Q: How does a small helical protein grip a surface where exposed backbone and a few greasy side chains lie among charged groups? That is the problem at this site on the multiple antibiotic resistance protein MarR.

The target sequence is: MPTLELEDCINYLLTTVQHQVFQLMSTALAPYNITPGQYGVLNCLWTGRGDTPKDVAQVLNLETSTVSGLLDKMQKRGVIDRMTNTADRRGIQILLTPEGEALREPISAAIRDVNAQVLSDLSPEEAAGLLSGLRSLMSRLCCQVEP

The starting minibinder, 92 residues long, is: SKEEFFKAVEEFIEEAEKYIESLEEEKKKYEELGEKSPSGIDYSLAISKLKNTAKILKLALSEAKKGNEEAFLKLILYYEAGKKLLEKILSQ

Backbone model:
């Protein structure tokens, strides 16, 4: 079996590209004092995908301890709040503050621009294939949670 | 009194929910006609903001009625923000 070239190793490709995309996202979000991880939490809240720490962790494919750290910083910055929901004794509900709600439009525009920048050198067919392939991998790999 | 304030919040929630229905009807009207709104309102965004506001107020109200002082202070904050949001939408 021949040695797999580094440029044919899926882990190397994904790691290298992710690092570059992360830098572009961090730069675009810097004016708002929001990190790419915090953007993921905001997106969950804006789109109604999750409003508890557990649901956010599941949607973002993150450990609950990682999400807890994101929420602590976001609450300190005033973009989210947390409130006990006594109807669910285990429940902490994550709430968008007026500031967090107001970020939706400008941050969504900035992220759309990042996506366009990242994909700009690809043909429309290449970009669609890349997105489709990545969504398929995400569905297969992130849904294989151990019991 | 707190009771009078809680009643005002309940009335605001009802008003907001009725207006959400109105916005949904207007959104459907312009979608069926294939037209953009004359006012330039983003109906989906306005509806989302009002629904989020109503959700927050319902939770904060329920917790404040149980004596949660932190929830009460947050209820005041979110009620004021919600009133400003509704006024802005209605003025368009």
């Amino acid at each position: 079996m021949p040695t797999l070239e580094l440029e044919d190793c899926i882990n190397y490709l994904l790691t290298t590209v992710q690092h570059q995309v992360f830098q572009l996202m961090s730069t675009a979000l810097a004016p708002y004092n929001i990190t790419p991880g915090q953007y993921g939490v905001l997106n969950c809240l804006w789109t109604g995908r999750g409003d508890t720490p557990k649901d956010v962790a599941q949607v973002l494919n993150l450990e609950t301890s990682t999400v807890s750290g994101l929420l602590d910083k976001m609450q300190k910055r005033g973009v989210i709040d947390r409130m006990t929901n006594t109807a669910d004794r285990r429940g902490i509900q994550i709430l968008l503050t007026p500031e967090g709600e107001a970020l939706r439009e400008p941050i969504s525009a900035a992220i759309r621009d990042v996506n366009a920048q990242v994909l700009s050198d690809l043909s429309p067919e290449e970009a669609a294939g890349l997105l489709s392939g990545l969504r398929s991998l995400m569905s297969r790999l992130c849904c294989q949670v151990e019991p | 009194s707190k009771e009078e304030f809680f009643k005002a919040v309940e009335e605001f929630i009802e008003e907001a929910e009725k207006y959400i229905e109105s916005l949904e009807e207007e959104k459907k009207k312009y979608e069926e006609l294939g037209e953009k709104s004359p006012s330039g309102i983003d109906y989906s965004l306005a509806i989302s903001k009002l629904k989020n506001t109503a959700k927050i107020l319902k939770l904060a109200l329920s917790e404040a009625k149980k004596g949660n002082e932190e929830a009460f202070l947050k209820l005041i904050l979110y009620y004021e923000a919600g009133k400003k949001l509704l006024e802005k939408i209605l003025s368009q």

A: It has to cover the nonpolar patches while finding partners for the polar groups it takes away from water. All the structures and binding outcomes here come from computation, and none is a measurement. Each trial is compared with the working design, the best one so far.

Q: The first trial combines A60->M in the binder's second helix with K74->T in its third. What happens?

A: The variant is predicted to bind far more weakly. At the start, binder A60 and K74 both touch target M83, and K74 also makes a salt bridge to D81 and a hydrogen bond to the R82 backbone. The variant cannot be placed reliably, so lost charge pairing and crowding are only possible explanations.

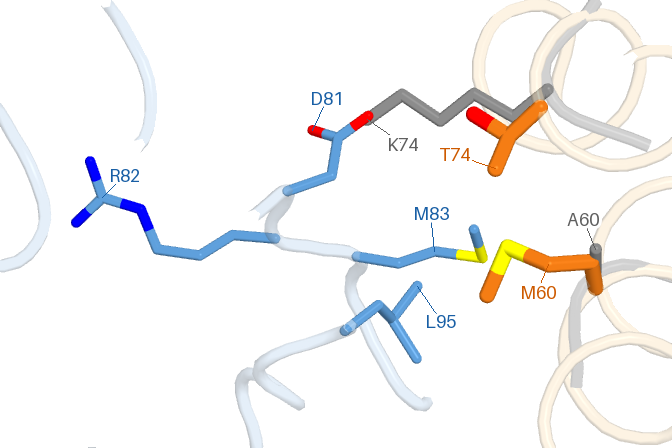
K74->T and A60->M are laid onto the earlier pose, with old side chains gray, new ones orange, and target D81, R82, M83 and L95 blue. The close-ups each come from a single predicted structure, whose polar contacts are dashed; only those that persist from model to model count as bonds in the text.

Q: What about S48->K, in the second helix, with K74->N?

A: Again, the prediction is much weaker binding. Binder S48 hydrogen-bonds to target R104, where lysine would bring two positive charges together, and asparagine cannot replace K74's salt bridge. With no dependable structure, the blame cannot be divided.

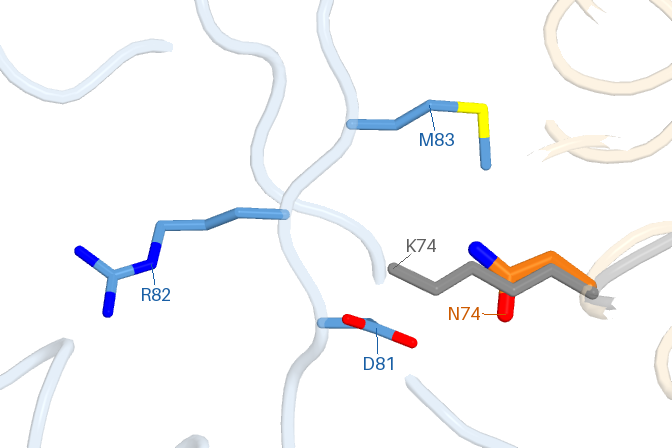
K74->N is laid onto the earlier pose beside target D81, R82 and M83.

Q: How does L45->D, early in the second helix, fare?

A: It is predicted to bind far more tightly, and becomes the working design. The leucine lay against target E105, and the aspartate stays there, putting two negative charges close together. That would normally be unfavorable. Binder E63 gains a contact with target N85, but the contacts do not explain so large a gain.

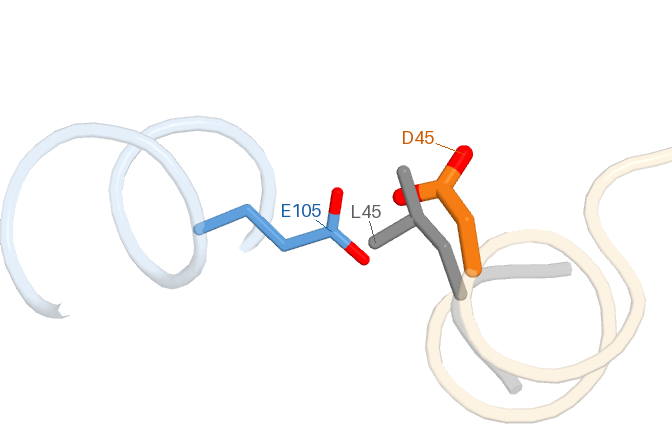
L45->D appears beside target E105, with the old binder laid onto the new pose.

Q: And L77->E, in the third helix?

A: This variant is predicted to bind more weakly, so it is set aside. Neither side chain has a steady contact with the target. Nearby, binder K74 loses its hydrogen bond to the target's R82 backbone, though that need not be the cause.

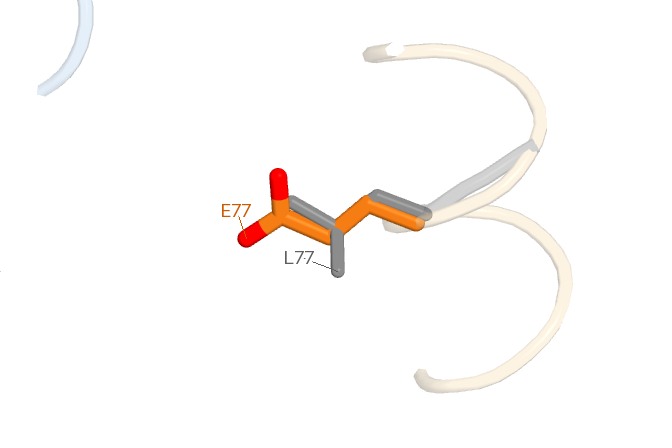
L77->E is shown with no target residue close enough to draw.

Q: Suppose L77->E comes with A60->L?

A: Weaker binding is predicted here too. Binder L60 touches target M83, as alanine did, and E77 only grazes P98. Binder Y78 gains target T97, while binder E63 loses contact with T84 and N85. Since L77->E alone also does worse, the leucine's own effect is unclear.

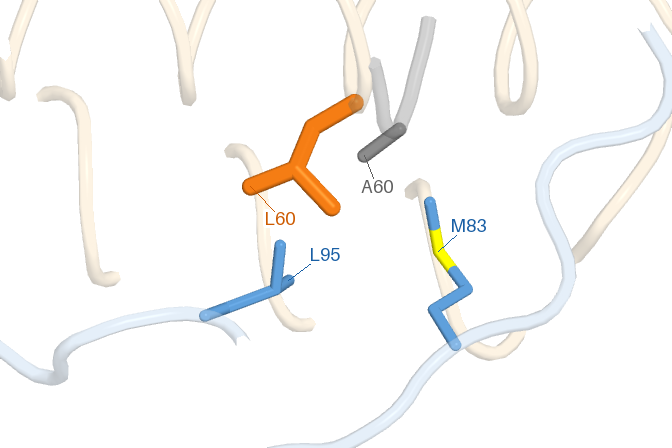
A60->L is shown with target M83 and L95.

Q: What does I56->N do, midway along the second helix?

A: Predicted binding is about the same, and the working design stays. Isoleucine rests against target L95, and asparagine keeps that contact while adding a hydrogen bond to the L96 backbone. However, binder N52 loses its own bond to that backbone, and contacts around binder S48 and K49 rearrange. The gains and losses may cancel.

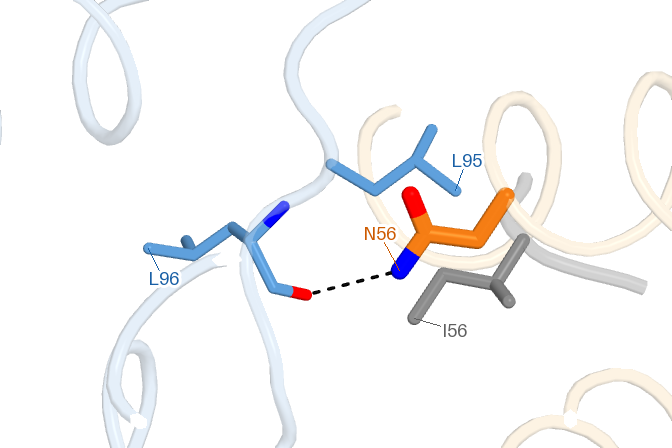
I56->N is shown with target L95 and L96.

Q: What comes of S48->Y?

A: The tyrosine variant is expected to bind more weakly. In the working design, the serine hydrogen-bonds to target E101 and R104. Tyrosine lies against both, and against L96, but makes neither bond. Its hydroxyl probably sits too far out to serve the same partners.

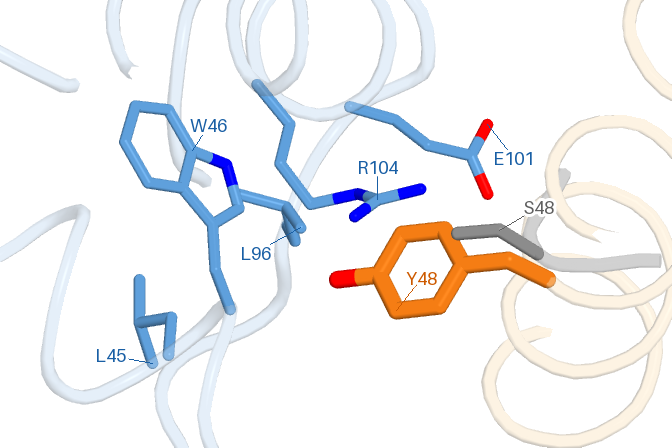
S48->Y is shown among target L45, W46, L96, E101 and R104.

Q: And S48->K together with I56->M?

A: That pair is predicted to bind far more weakly. Binder K48 gives up the serine's hydrogen bonds and sits near the positive target R104. Methionine touches target L96 where isoleucine touched L95, and binder Y78 moves from target P98 to L95. Repulsion is a plausible contributor, but neither swap is tested alone.

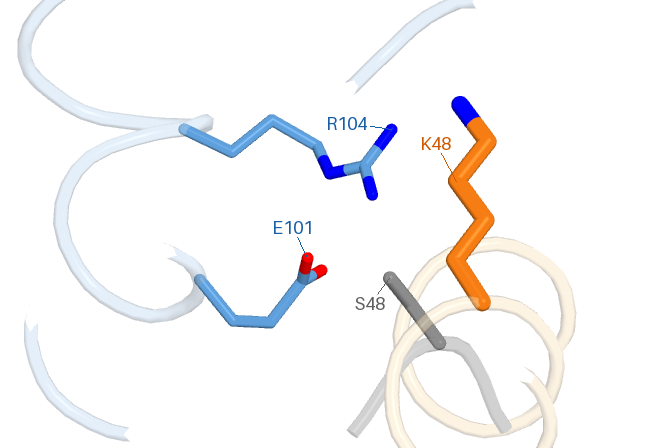
S48->K is shown with target E101 and R104.

Q: How about K55->H, in the second helix, with K74->R?

A: Modelled binding is much weaker. Binder K55's salt bridge to target D51 gives way to a histidine hydrogen bond with Q93. Binder R74 keeps the D81 salt bridge and M83 contact, but lacks the bond to the R82 backbone. Histidine is mostly uncharged, so leaving D51 unpaired may matter, although the arginine could share the blame.

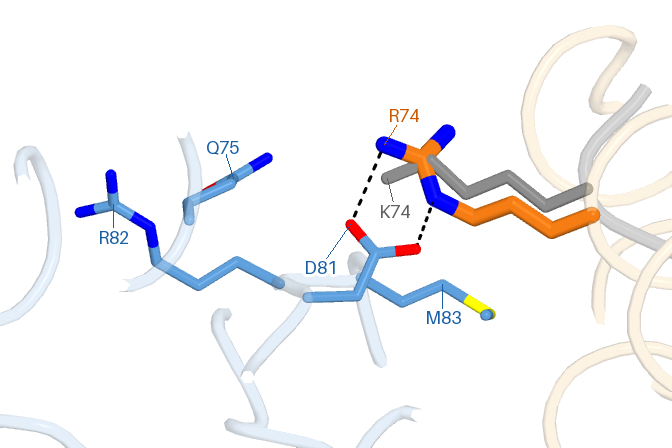
K74->R is shown with target Q75, D81, R82 and M83.

Q: What happens with N52->Y, also in the second helix?

A: It is predicted to bind far more weakly. The asparagine hydrogen-bonds to the backbone of target L96. Tyrosine instead bonds to D81 and leans on T97 and P98. The whole binder shifts, and its S48 loses the bond to target E101, suggesting that the ring does not fit the original arrangement.

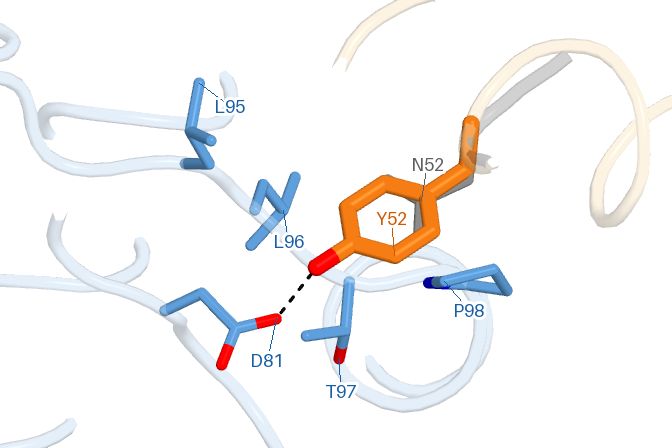
N52->Y appears with target D81, L95, L96, T97 and P98, with the old binder laid onto the new pose.

Q: And N52->K?

A: Much weaker binding is again the prediction, this time without a trustworthy pose. Asparagine's short amide can both donate and accept hydrogen bonds, which suits the target's L96 backbone. Lysine is longer, charged and only a donor, so it is presumably a poor substitute.

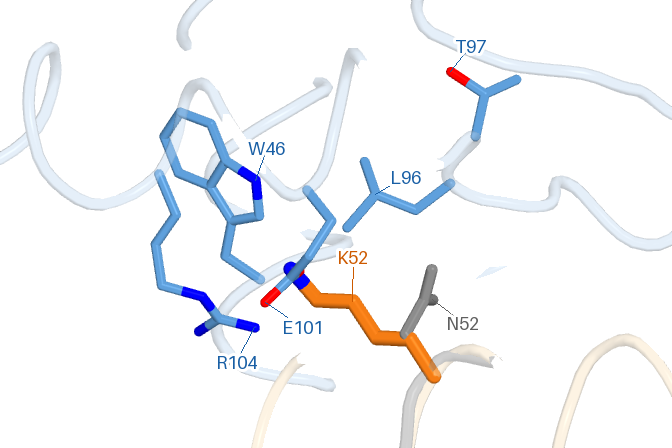
N52->K is laid onto the earlier pose among target W46, L96, T97, E101 and R104.

Q: One helical turn earlier, what does K49->N do?

A: The variant is predicted to bind more weakly. The lysine lies along target E101, which the shorter asparagine scarcely reaches, and binder S48 loses its hydrogen bond to target R104. A long, positive side chain seems to suit this acidic neighbor.

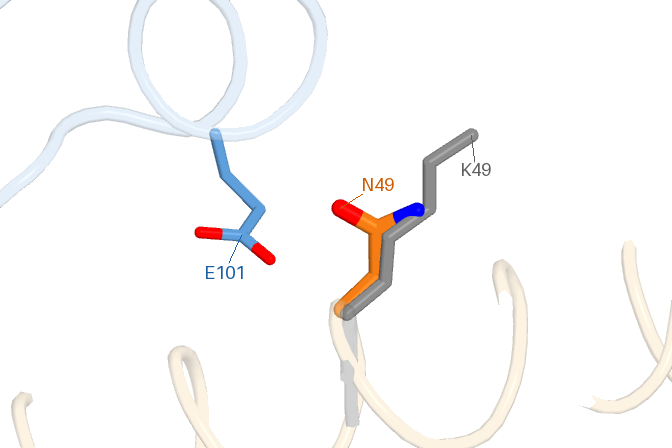
K49->N is shown beside target E101.

Q: How does N52->T compare with the working design?

A: It too is expected to bind more weakly. Threonine touches target T97 and P98 but lacks the bond to the L96 backbone, and binder S48 loses its bond to target E101. The penalty is smaller than with tyrosine or lysine, perhaps because threonine is compact, but being small and polar is apparently not enough.

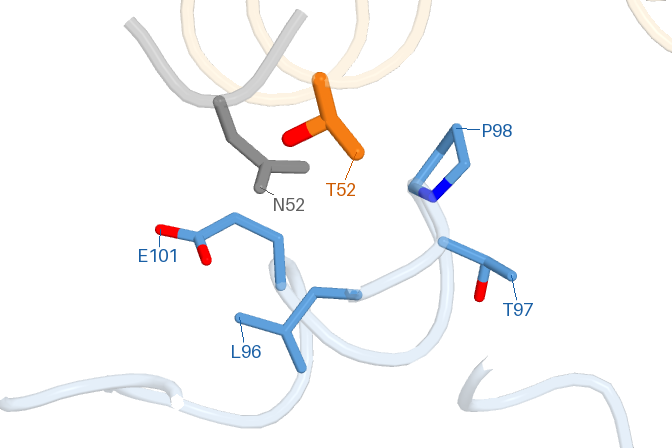
N52->T is shown with target L96, T97, P98 and E101.

Q: What if I56->N and L77->E are made together?

A: The pair is predicted to bind more tightly, and both swaps join D45 in the working design. Binder N56 trades isoleucine's contact with target L95 for a hydrogen bond to the L96 backbone, and this time binder N52 keeps its bond too. Binder A71 gains target M83, and binder Y78 gains L95.

E77 still has no steady partner. Binder K74's bond to target R82 disappears again, so losing it does not by itself decide an outcome. Separately, one swap is neutral and the other unfavorable, so the benefit belongs to the combination. The paired asparagines may help, but the contacts do not show how E77 contributes.

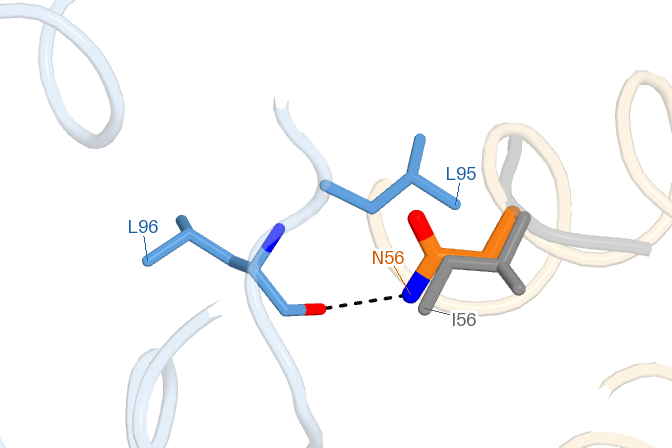
I56->N, made here alongside L77->E, is shown with target L95 and L96.

Q: What about E63->K, late in the second helix?

A: Predicted binding becomes far weaker. The glutamate lies along target M83, T84, N85 and T86, hydrogen-bonding to both the backbone and side chain of T86. Lysine keeps only the M83 contact, and binder K66 loses its bond to T86 as well. This target loop probably needs a hydrogen-bond acceptor, which lysine's side chain is not.

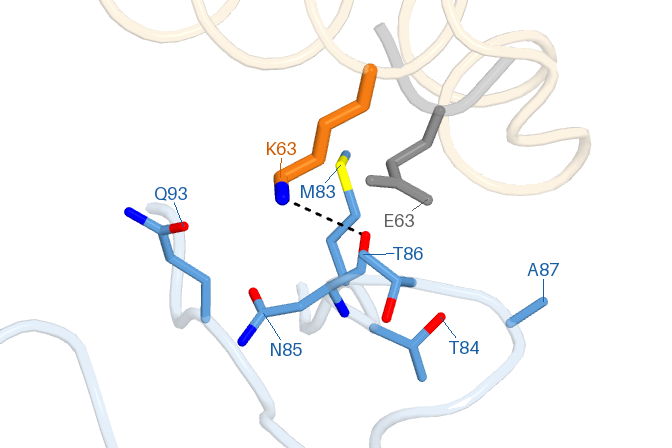
E63->K is shown with target M83, T84, N85, T86, A87 and Q93.

Q: And the neighboring second-helix swaps L59->F and A60->W?

A: With both, the design is predicted to bind much more weakly. Binder L59 nestles among target M83, N85, Q93 and L95, whereas phenylalanine keeps only M83 and L95. Tryptophan reaches beyond alanine's M83 contact to D81 and L95, and binder N52 loses its bond to target L96. The added bulk may disturb the fit, though neither ring can be singled out.

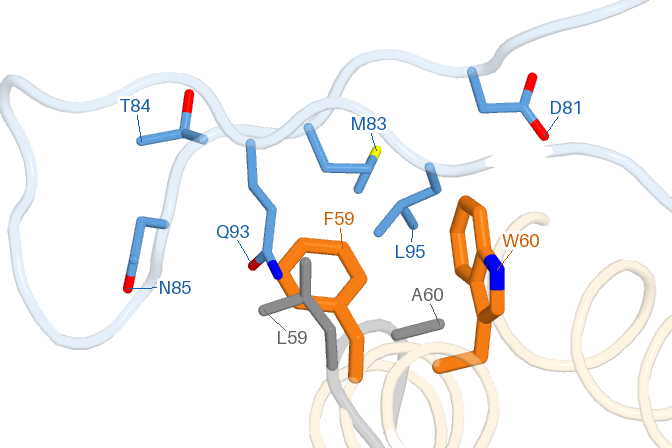
L59->F and A60->W are shown with target D81, M83, T84, N85, Q93 and L95.

Q: What does L59->W with E63->D give?

A: Far weaker binding is predicted, and no reliable placement emerges. Tryptophan may crowd the target strands where leucine fits, while aspartate keeps glutamate's charge but may fall short of target T86. Both ideas are inferences from the working design's contacts.

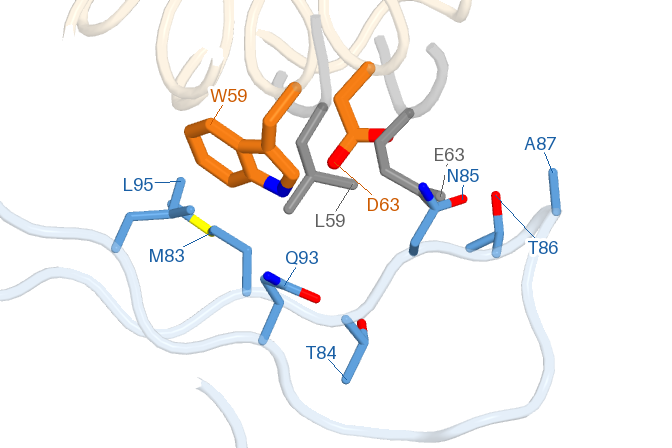
L59->W and E63->D are laid onto the earlier pose near target M83, T84, N85, T86, A87, Q93 and L95.

Q: Which design comes out best overall?

A: The one carrying L45->D, I56->N and L77->E, which is predicted to bind far more tightly than the start and has a confidently modelled interface.

Its sequence is: SKEEFFKAVEEFIEEAEKYIESLEEEKKKYEELGEKSPSGIDYSDAISKLKNTAKNLKLALSEAKKGNEEAFLKLIEYYEAGKKLLEKILSQ

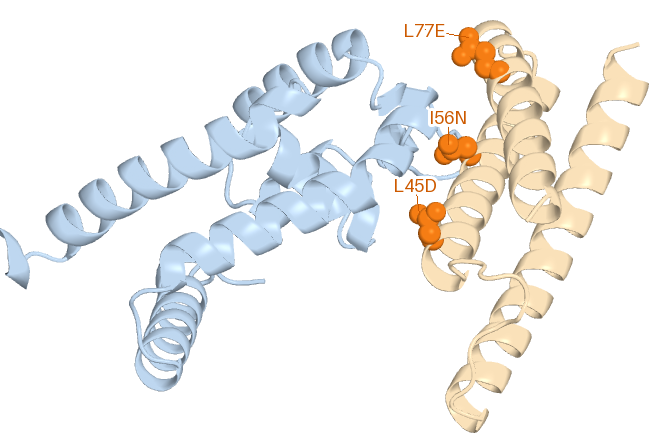
The whole final complex is shown with the target pale blue, the binder pale orange, and side chains that differ from the start as orange spheres.

Q: So what does this target want from a binder?

A: The predictions favor well-placed polar groups around a modest nonpolar center. On the binder, that means asparagines at 52 and 56 for the target's L96 backbone, a small hydroxyl at 48 for E101 and R104, and glutamate at 63, with K66 nearby, for the T86 loop. Binder lysines at 55 and 74 pair with target D51 and D81, and another at 49 lies along E101. Binder L59, A60, A71 and Y78 cover the patch around target M83 and L95.

They also favor aspartate over leucine at binder position 45, and glutamate at 77 only alongside N56, both for reasons the contacts leave open. They disfavor lysine or tyrosine in place of S48, lysine at 63, shortening K49 to asparagine, and every replacement tried for N52. Large rings at 59 and 60 and substitutes for K55 or K74 also look risky, although that evidence, like the case against lysine at 48, comes only from paired swaps.